# Shaping a nanobody against an archaeal YbaK domain protein

The target is a YbaK/aminoacyl-tRNA synthetase-associated domain-containing protein from a Micrarchaeota archaeon, and the sequence here may be a single domain of it.

Target sequence: MNEFEKKLADFISDNGINAEHLIFETSCHTVEEACASCGATPEDFVKNVSVVNKKTGEFMVAIVPGEKKLDWKKLYVLVGSRDLRMATSEEVLEKTGFPAGGTPSFGYAARFFIDNGVFEKKLVYSGGGSTFALTRVSTDEILRANQGTKADLAKD

The site centres on a helix near the target's N-terminus, where acidic Asp10 and Asp14 lie beside aromatic Phe11 and polar Asn15. It extends to the target's loop from Gly107 to Ala110 and the stretch around Ala145.

The binder is a 123-residue nanobody, starting from this sequence: QVQLQESGGGLVQAGGSLRLSCAASERTLNAYKMGWFRQAPGREREFLAQIYWLSGKTYYAESVKDRTTISRDNAKNTVYLEMNNLNADDTGIYFCAAGLGYSRDPGVGFDYWGQGTQVTVSS

A model of the two together, with the target as the first chain:
Amino acid sequence: MNEFEKKLADFISDNGINAEHLIFETSCHTVEEACASCGATPEDFVKNVSVVNKKTGEFMVAIVPGEKKLDWKKLYVLVGSRDLRMATSEEVLEKTGFPAGGTPSFGYAARFFIDNGVFEKKLVYSGGGSTFALTRVSTDEILRANQGTKADLAKD
Amino acid sequence: QVQLQESGGGLVQAGGSLRLSCAASERTLNAYKMGWFRQAPGREREFLAQIYWLSGKTYYAESVKDRTTISRDNAKNTVYLEMNNLNADDTGIYFCAAGLGYSRDPGVGFDYWGQGTQVTVSS
């Protein structure tokens, strides 16, 4: 278990989060790789899209179903700003403490938004703290742990 | 921004008890843990207790753990500190703090601080 995986495991334990932490021998860097590693389909996943406000530096995470894409226009309206962009890999590591491609849906400071469509599934996979790990967790537990705002964020 | 407001300070008799409250703004929902610290005049700030919001797990400084309780009311976004058997060495400004980043080290990783509330123990 590397330092990032241990950090997330400790966070789950310390905060009493009901999530399964899964560590693999093979890469889970992309949704496709994660599906191969755990035998699931993209519909069983969520993606944690890291977003930065170019003007203020505010860090946000938009959580969308794994088979969907973030609708930037909907996010602009929700946030009230067009100055949003995807965070770089370096910014993700700095702001979350986890590498890009392994970012979990909780365990770091961010303004969280969760697409309403995420809750059409009871149980999902999310990032597990490294590109070799996943969490398996209920969508209600994600909301409890990250206190995110439910909204319409995915492309139709 | 996280905003923290302490209350419940004041004058207390030696041997008595204190009960402090810390009201947190909605933005404190991004915090993973809350803590209490104190600072006597001319001394460095001292960690007293911390609590994790989600689990309620607590840690106490060894020097005060036998007479101190930290608790939380998630519905009110409020953290409490109770301390019994006070003496003159307990006089100081008591601060509530919130930790946004993760750290397991007790008393470490607190990013936001209240203004503090004075507690004075008369002997």

Numbering runs sequentially along each chain and follows no antibody scheme. All structures and all gains or losses in binding are computational predictions, with no measurement behind them.

At the start, the binder's Tyr32 in CDR1 rests on target Phe11. CDR2 meets target Asp14 and Asn15 through Tyr52, Leu54, Ser55 and Lys57, while Tyr102 and Arg104 in CDR3 engage both aspartates. Each mutant is made from, and compared with, the best binder so far, called the working design.

## 1. Binder positions 30 and 32

With serine in place of Asn30 and histidine in place of Tyr32, the modelled interface deteriorates sharply. In CDR1, Asn30 only grazes target Ala110, whereas Tyr32 lies against target Phe11. The mutant cannot be placed reliably, so its contacts are unknown. A more polar ring may suit Phe11 poorly, though the two substitutions cannot be separated.

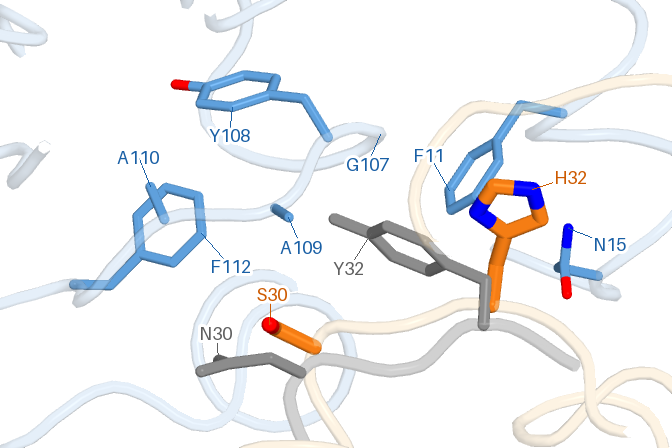
Histidine in place of Tyr32 and serine in place of Asn30, with old side chains gray, new ones orange, and target residues including Phe11 and Ala110 blue. Each close-up shows one of several predicted models, with close polar atoms joined by dashes; the description keeps to bonds found in a majority of the models.

## 2. Binder position 52

Histidine in place of Tyr52 makes the modelled interface deteriorate badly. This CDR2 tyrosine sits against target Asp14, and no dependable pose emerges for the mutant. Histidine might look a natural partner for an acid, but it is mostly uncharged at neutral pH and may simply offer a poorer packing surface.

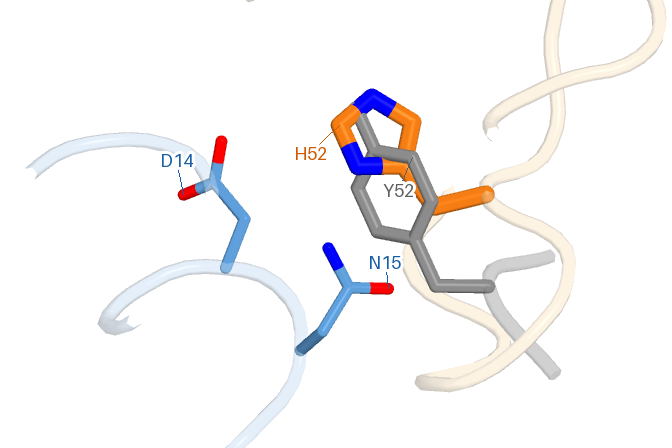
Histidine in place of Tyr52, beside target Asp14 and Asn15.

## 3. Binder positions 29 and 32

This mutant has lysine in place of Leu29 and phenylalanine in place of Tyr32, and its modelled interface deteriorates. Leu29 has only a glancing contact with target Gln147. Phenylalanine keeps the ring that meets target Phe11, yet the mutant's placement is uncertain. The added charge, the missing hydroxyl or both could be responsible.

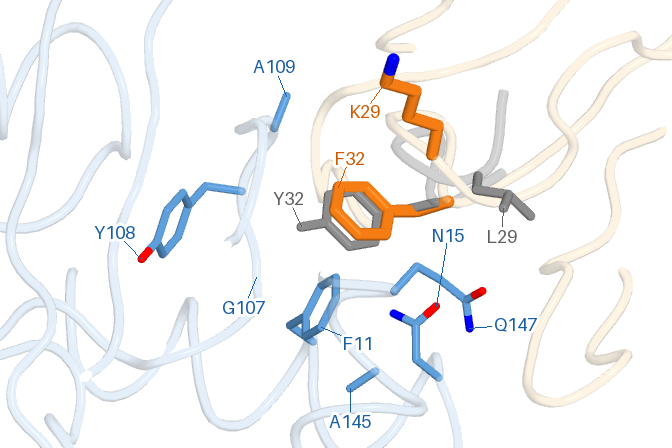
Phenylalanine in place of Tyr32 and lysine in place of Leu29, with target Phe11 and Gln147.

## 4. Binder position 102

Arginine in place of Tyr102 brings a large deterioration in the modelled interface. The CDR3 tyrosine lies across target Asp10 and Phe11 and hydrogen bonds to Asp14. Arginine gives no trustworthy pose despite the nearby acids, which suggests that positive charge cannot replace a rigid ring with a polar tip.

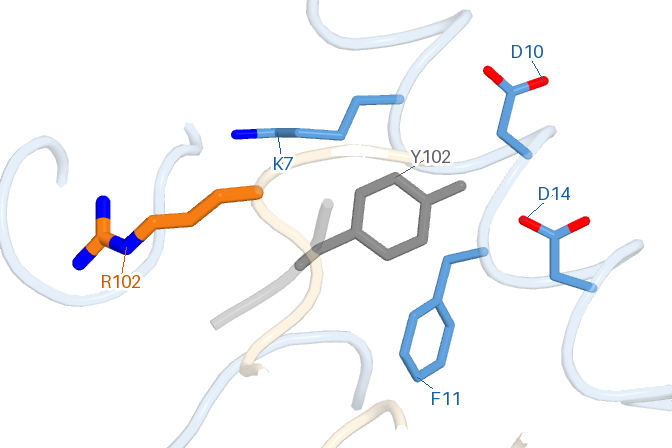
Arginine in place of Tyr102, near target Asp10, Phe11 and Asp14.

## 5. Binder positions 32 and 102

When leucine in place of Tyr32 accompanies arginine in place of Tyr102, the modelled interface again deteriorates severely. Both rings touching target Phe11 are gone, and the binding geometry is unresolved. Because the arginine is so damaging alone, this says little about leucine.

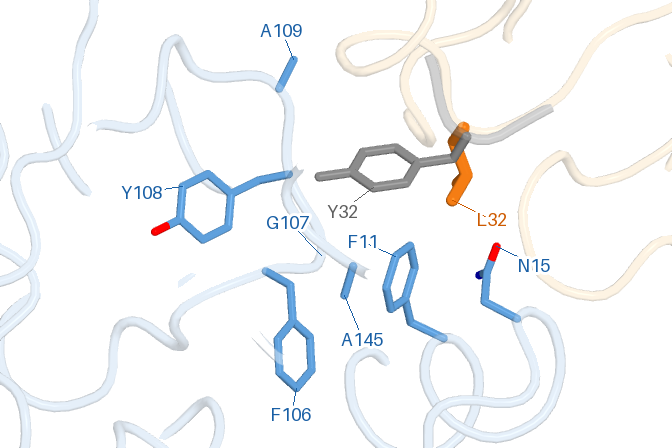
Leucine in place of Tyr32, laid onto the earlier design's pose near target Phe11, Gly107 and Tyr108.

## 6. Binder positions 30 and 103

With valine in place of Asn30 and asparagine in place of Ser103, the modelled interface improves. Where Asn30 merely brushes target Ala110, Val30 settles against target Gln147. Position 103 in CDR3 has no consistent target contact before or after, so the compact, nonpolar valine is the likelier contributor, although this mutant does not isolate it.

Both substitutions enter the working design. In its model, Tyr32 also lies against target Gly107 and Tyr108 and hydrogen bonds to their backbone.

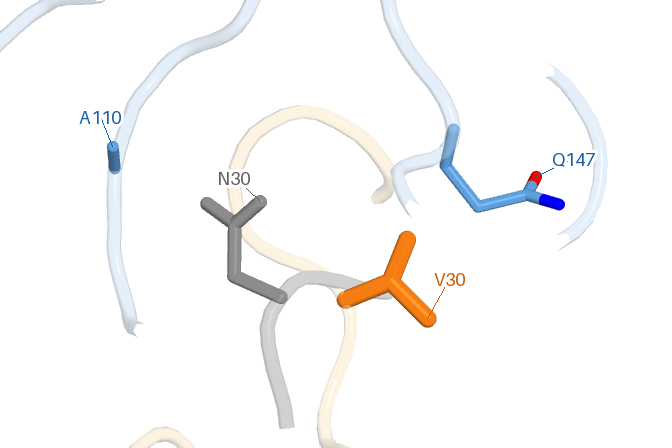
Valine in place of Asn30, with target Ala110 and Gln147.

## 7. Binder positions 30 and 54

Isoleucine in place of both Val30 and Leu54 causes the modelled interface to deteriorate steeply. Val30 touches target Gln147, and Leu54 nestles among target Asn15, Ile17, Arg144 and Ala145. The mutant has no credible pose. Extra bulk at 30, or branching nearer the backbone at 54, may spoil the fit even though both positions stay hydrophobic.

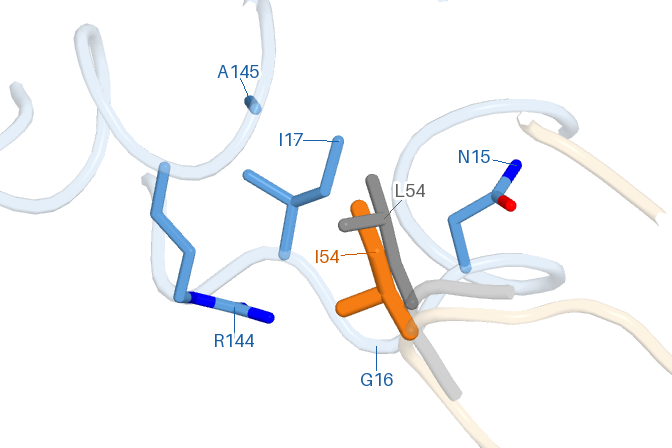
Isoleucine in place of Leu54, among target Asn15, Ile17, Arg144 and Ala145.

## 8. Binder positions 32 and 100

Here phenylalanine stands in place of both Tyr32 and Leu100, and the modelled interface deteriorates greatly. Position 32 loses the hydroxyl that can bond to the backbone of target Gly107 and Tyr108. Leu100 in CDR3, which skims target Tyr108 and Ala109, becomes bulkier. Crowding at this loop is plausible, but there is no reliable structure to check.

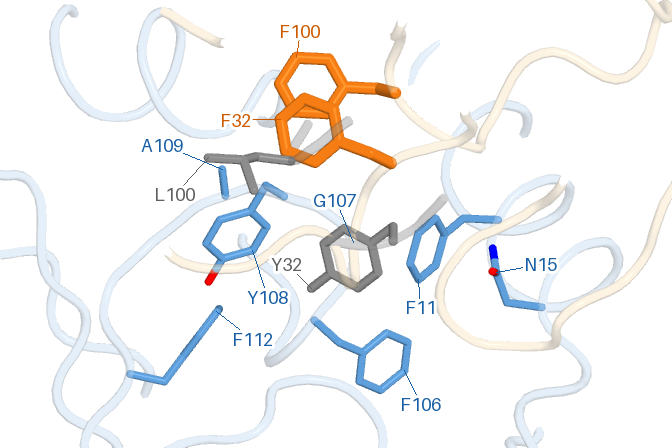
Phenylalanine in place of Tyr32 and Leu100, near target Phe11, Gly107, Tyr108 and Ala109.

## 9. Binder position 32

With arginine in place of Tyr32, the modelled interface deteriorates heavily. The tyrosine fits against target Phe11, Gly107 and Tyr108, while the mutant finds no convincing position. A long, charged side chain probably pays too much for shedding water against this uncharged patch.

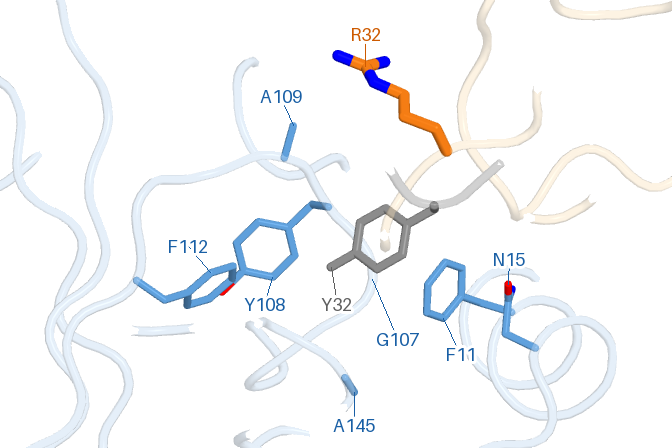
Arginine in place of Tyr32, with target Phe11, Gly107 and Tyr108.

## 10. Binder positions 30 and 32

Glutamine in place of Val30, paired with asparagine in place of Tyr32, produces a major deterioration of the modelled interface. Polar amides replace the side chains resting on target Gln147 and Phe11, and the new contacts cannot be assigned. The loss of nonpolar surface in CDR1 is a reasonable explanation.

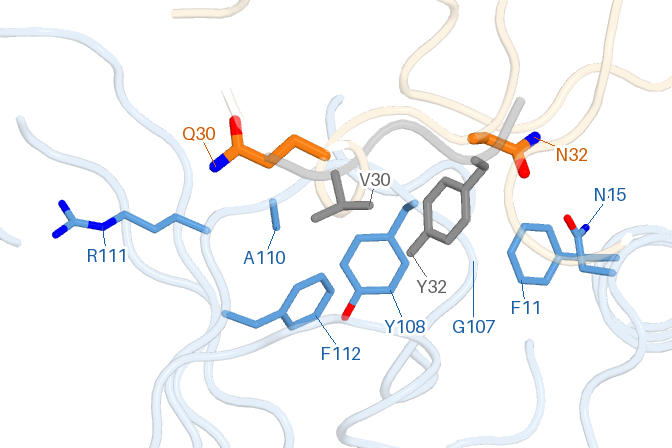
Asparagine in place of Tyr32 and glutamine in place of Val30, near target Phe11, Tyr108 and Ala110.

## 11. Binder positions 30 and 55

Given tyrosine in place of Val30 and threonine in place of Ser55, the modelled interface deteriorates sharply. Ser55 hydrogen bonds to the backbone of target Asp14 and touches Asn15, so an added methyl could be awkward. So could a large ring beside target Gln147. Without a dependable pose, the cause stays open.

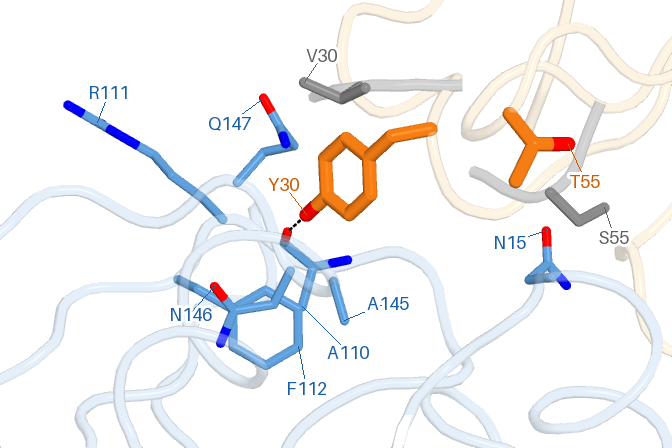
Tyrosine in place of Val30 and threonine in place of Ser55, with target Asn15 and Gln147.

## 12. Binder positions 30 and 101

Asparagine in place of Val30 and glutamine in place of Gly101 make the modelled interface deteriorate. Asn30 still touches target Gln147 and hydrogen bonds to the backbone of Ala145. Unlike the glycine, Gln101 reaches target Phe11 and bonds to Asn15, and binder Leu54 now meets Phe11 too.

However, binder Lys57 loses its salt bridge to target Asp14, and Tyr102 comes off Phe11. The new contacts may be displacing more useful ones.

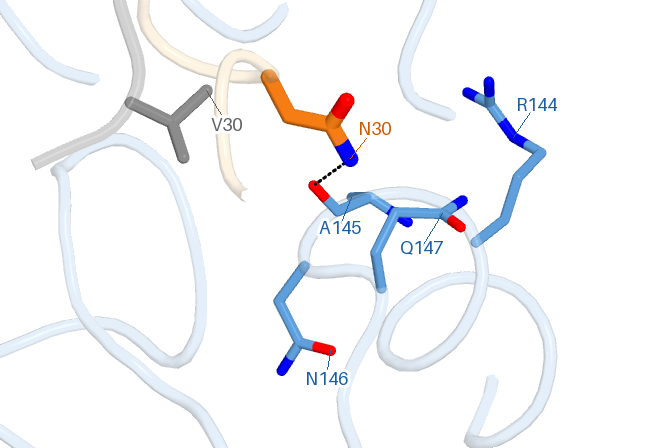
Asparagine in place of Val30 near target Ala145 and Gln147, with the old binder laid onto the new pose.

## 13. Binder position 30

With only asparagine in place of Val30, the modelled interface deteriorates by a wide margin. Packing against target Gln147 gives way to faint contact with Ala145, Asn146 and Gln147. Since Asn103 is retained, this supports valine as the useful substitution in mutant 6. It also suggests that Gln101 cushions the loss in mutant 12.

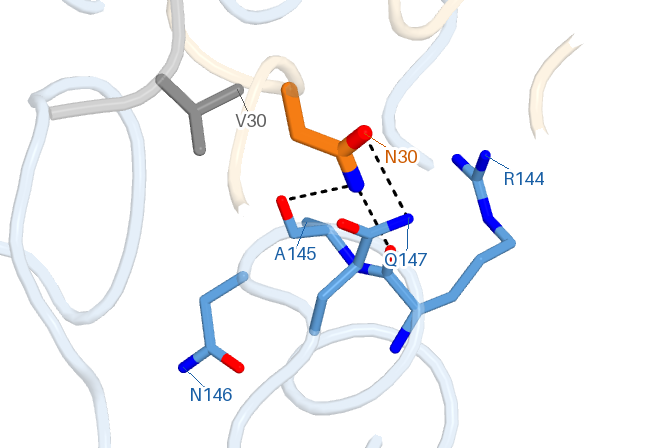
Asparagine in place of Val30 beside target Ala145, Asn146 and Gln147, with the old binder laid onto the new pose.

## 14. Binder position 104

Proline in place of Arg104 leads the modelled interface to deteriorate drastically. The CDR3 arginine forms salt bridges with target Asp10 and Asp14, though it also lies near the positive Lys6. The mutant cannot be positioned with confidence. Losing the bridges probably outweighs any relief from repulsion, and proline may also distort the loop.

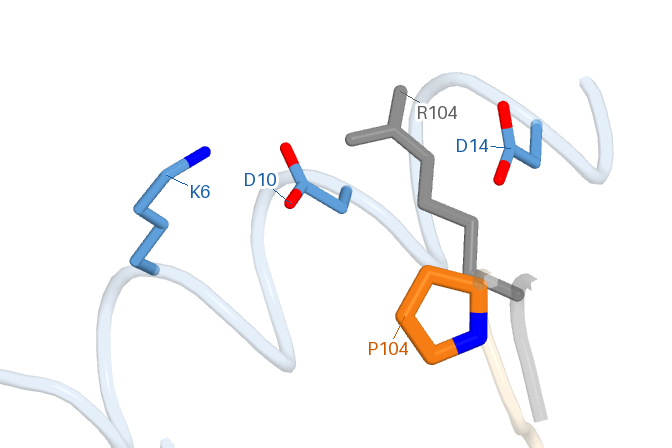
Proline in place of Arg104, with target Lys6, Asp10 and Asp14.

## 15. Binder position 52

Leucine in place of Tyr52 makes the modelled interface improve greatly. Leucine rests on target Asp14, as tyrosine does. Nearby, the backbone of binder Leu54 gains a hydrogen bond to target Arg144, while Lys57 gives up its salt bridge to Asp14.

A smaller, nonpolar side chain may let CDR2 seat better, which would also fit the poor result with polar histidine. The contacts alone do not explain the size of the gain. Leu52 joins the working design.

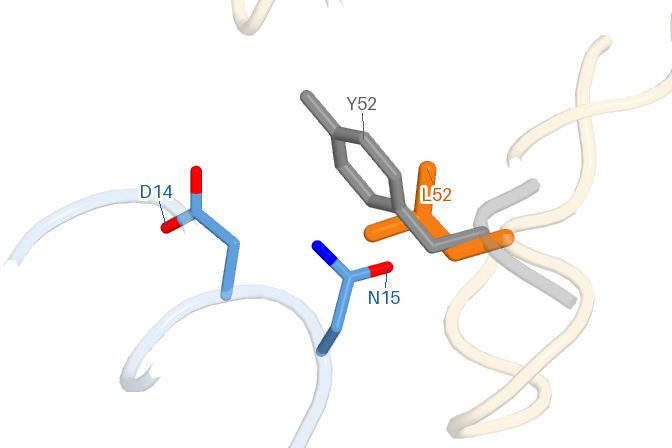
Leucine in place of Tyr52, beside target Asp14 and Asn15.

## 16. Binder positions 32 and 100

This mutant has isoleucine in place of Tyr32 and alanine in place of Leu100, and its modelled interface improves. Ile32 keeps the packing against target Phe11, Gly107 and Tyr108 without tyrosine's hydrogen bonds. Ala100 forms a backbone-to-backbone hydrogen bond with target Ala109, which leucine scarcely reaches.

Elsewhere, binder Thr28 gains contact with target Ala110, Leu54 with target Ile17, and the Ser55 backbone bonds to target Asn15. Binder Leu29 leaves target Ala110 and Arg111, and Val30 leaves target Asn146.

Smaller side chains may let the backbones approach each other, though neither substitution can be credited alone. Both pass into the working design.

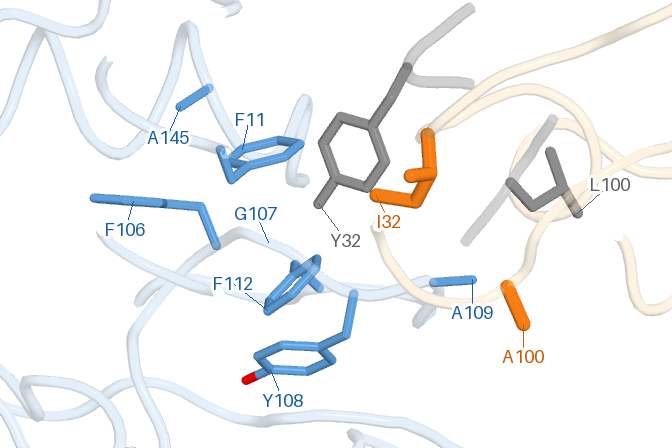
Isoleucine in place of Tyr32 and alanine in place of Leu100, near target Phe11, Gly107, Tyr108 and Ala109.

## 17. Binder position 104

With tyrosine in place of Arg104, the modelled interface deteriorates severely. Tyrosine cannot reproduce the salt bridges to target Asp10 and Asp14, and no reliable pose results. As it lacks proline's backbone restrictions, lost charge is the simplest explanation covering both mutants.

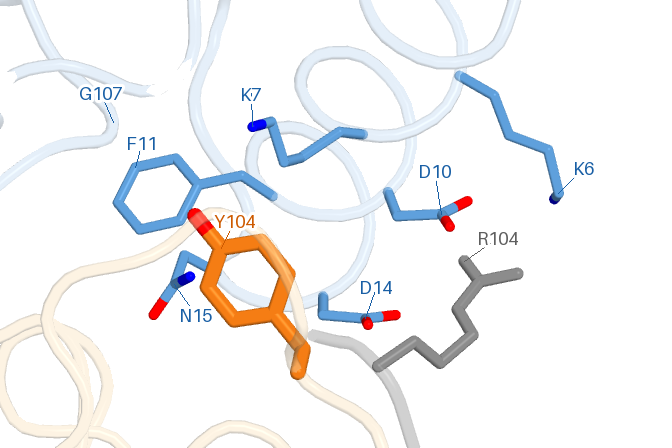
Tyrosine in place of Arg104, laid onto the earlier design's pose near target Lys6, Asp10 and Asp14.

## 18. Binder position 54

Valine in place of Leu54 makes the modelled interface deteriorate. Valine still touches target Asn15 and Ala145 but no longer Ile17, and a new contact between binder Leu52 and Asn15 does not compensate. Leucine's extra reach appears to matter, and the working design keeps it.

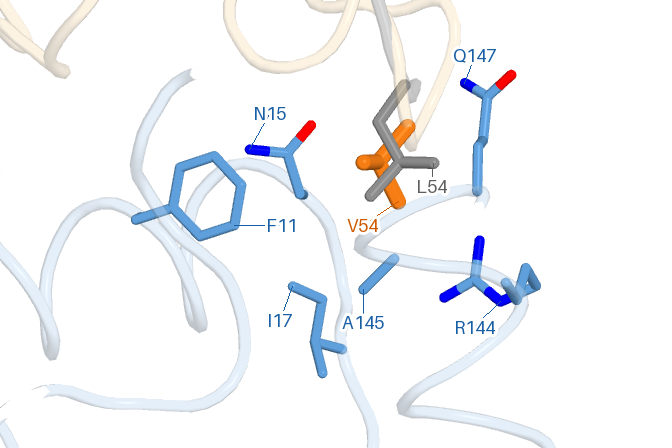
Valine in place of Leu54, among target Asn15, Ile17 and Ala145.

## The resulting design

Mutant 16 is the best overall, carrying Val30, Ile32, Leu52, Ala100 and Asn103. Its modelled interface is confidently predicted and greatly improved over the start.

Final sequence: QVQLQESGGGLVQAGGSLRLSCAASERTLVAIKMGWFRQAPGREREFLAQILWLSGKTYYAESVKDRTTISRDNAKNTVYLEMNNLNADDTGIYFCAAGAGYNRDPGVGFDYWGQGTQVTVSS

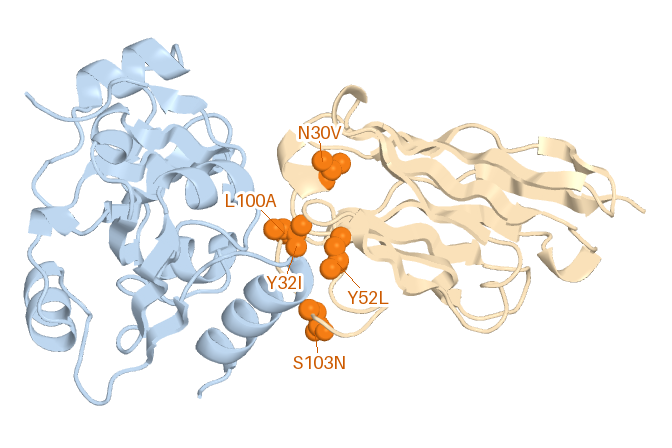
The whole final complex, with the target pale blue, the binder pale orange and side chains that differ from the start as orange spheres.

## What this target wants from a binder

Along the target helix, the predictions favor a positive arginine at binder position 104 to pair with Asp10 and Asp14, and a tyrosine at 102 to cover Phe11 while bonding to Asp14. These roles do not appear interchangeable.

In CDR2, they favor nonpolar leucine at 52, even beside an acid, and leucine at 54 to reach target Ile17. Small, polar Ser55 supplies hydrogen bonding to target Asn15, whereas the Lys57 salt bridge appears dispensable.

Toward the target's loops, the models prefer compact hydrophobic residues: valine at 30, and isoleucine at 32 together with alanine at 100, whose backbone bonds to target Ala109. Binder Thr28 adds packing against target Ala110 and Arg111.

The predictions argue against asparagine at 30, charge at 32, histidine at 52, a shorter side chain at 54, arginine at 102 and loss of the positive charge at 104. Extra bulk at 30, 55 or 100 also looks risky, though that evidence comes only from paired substitutions.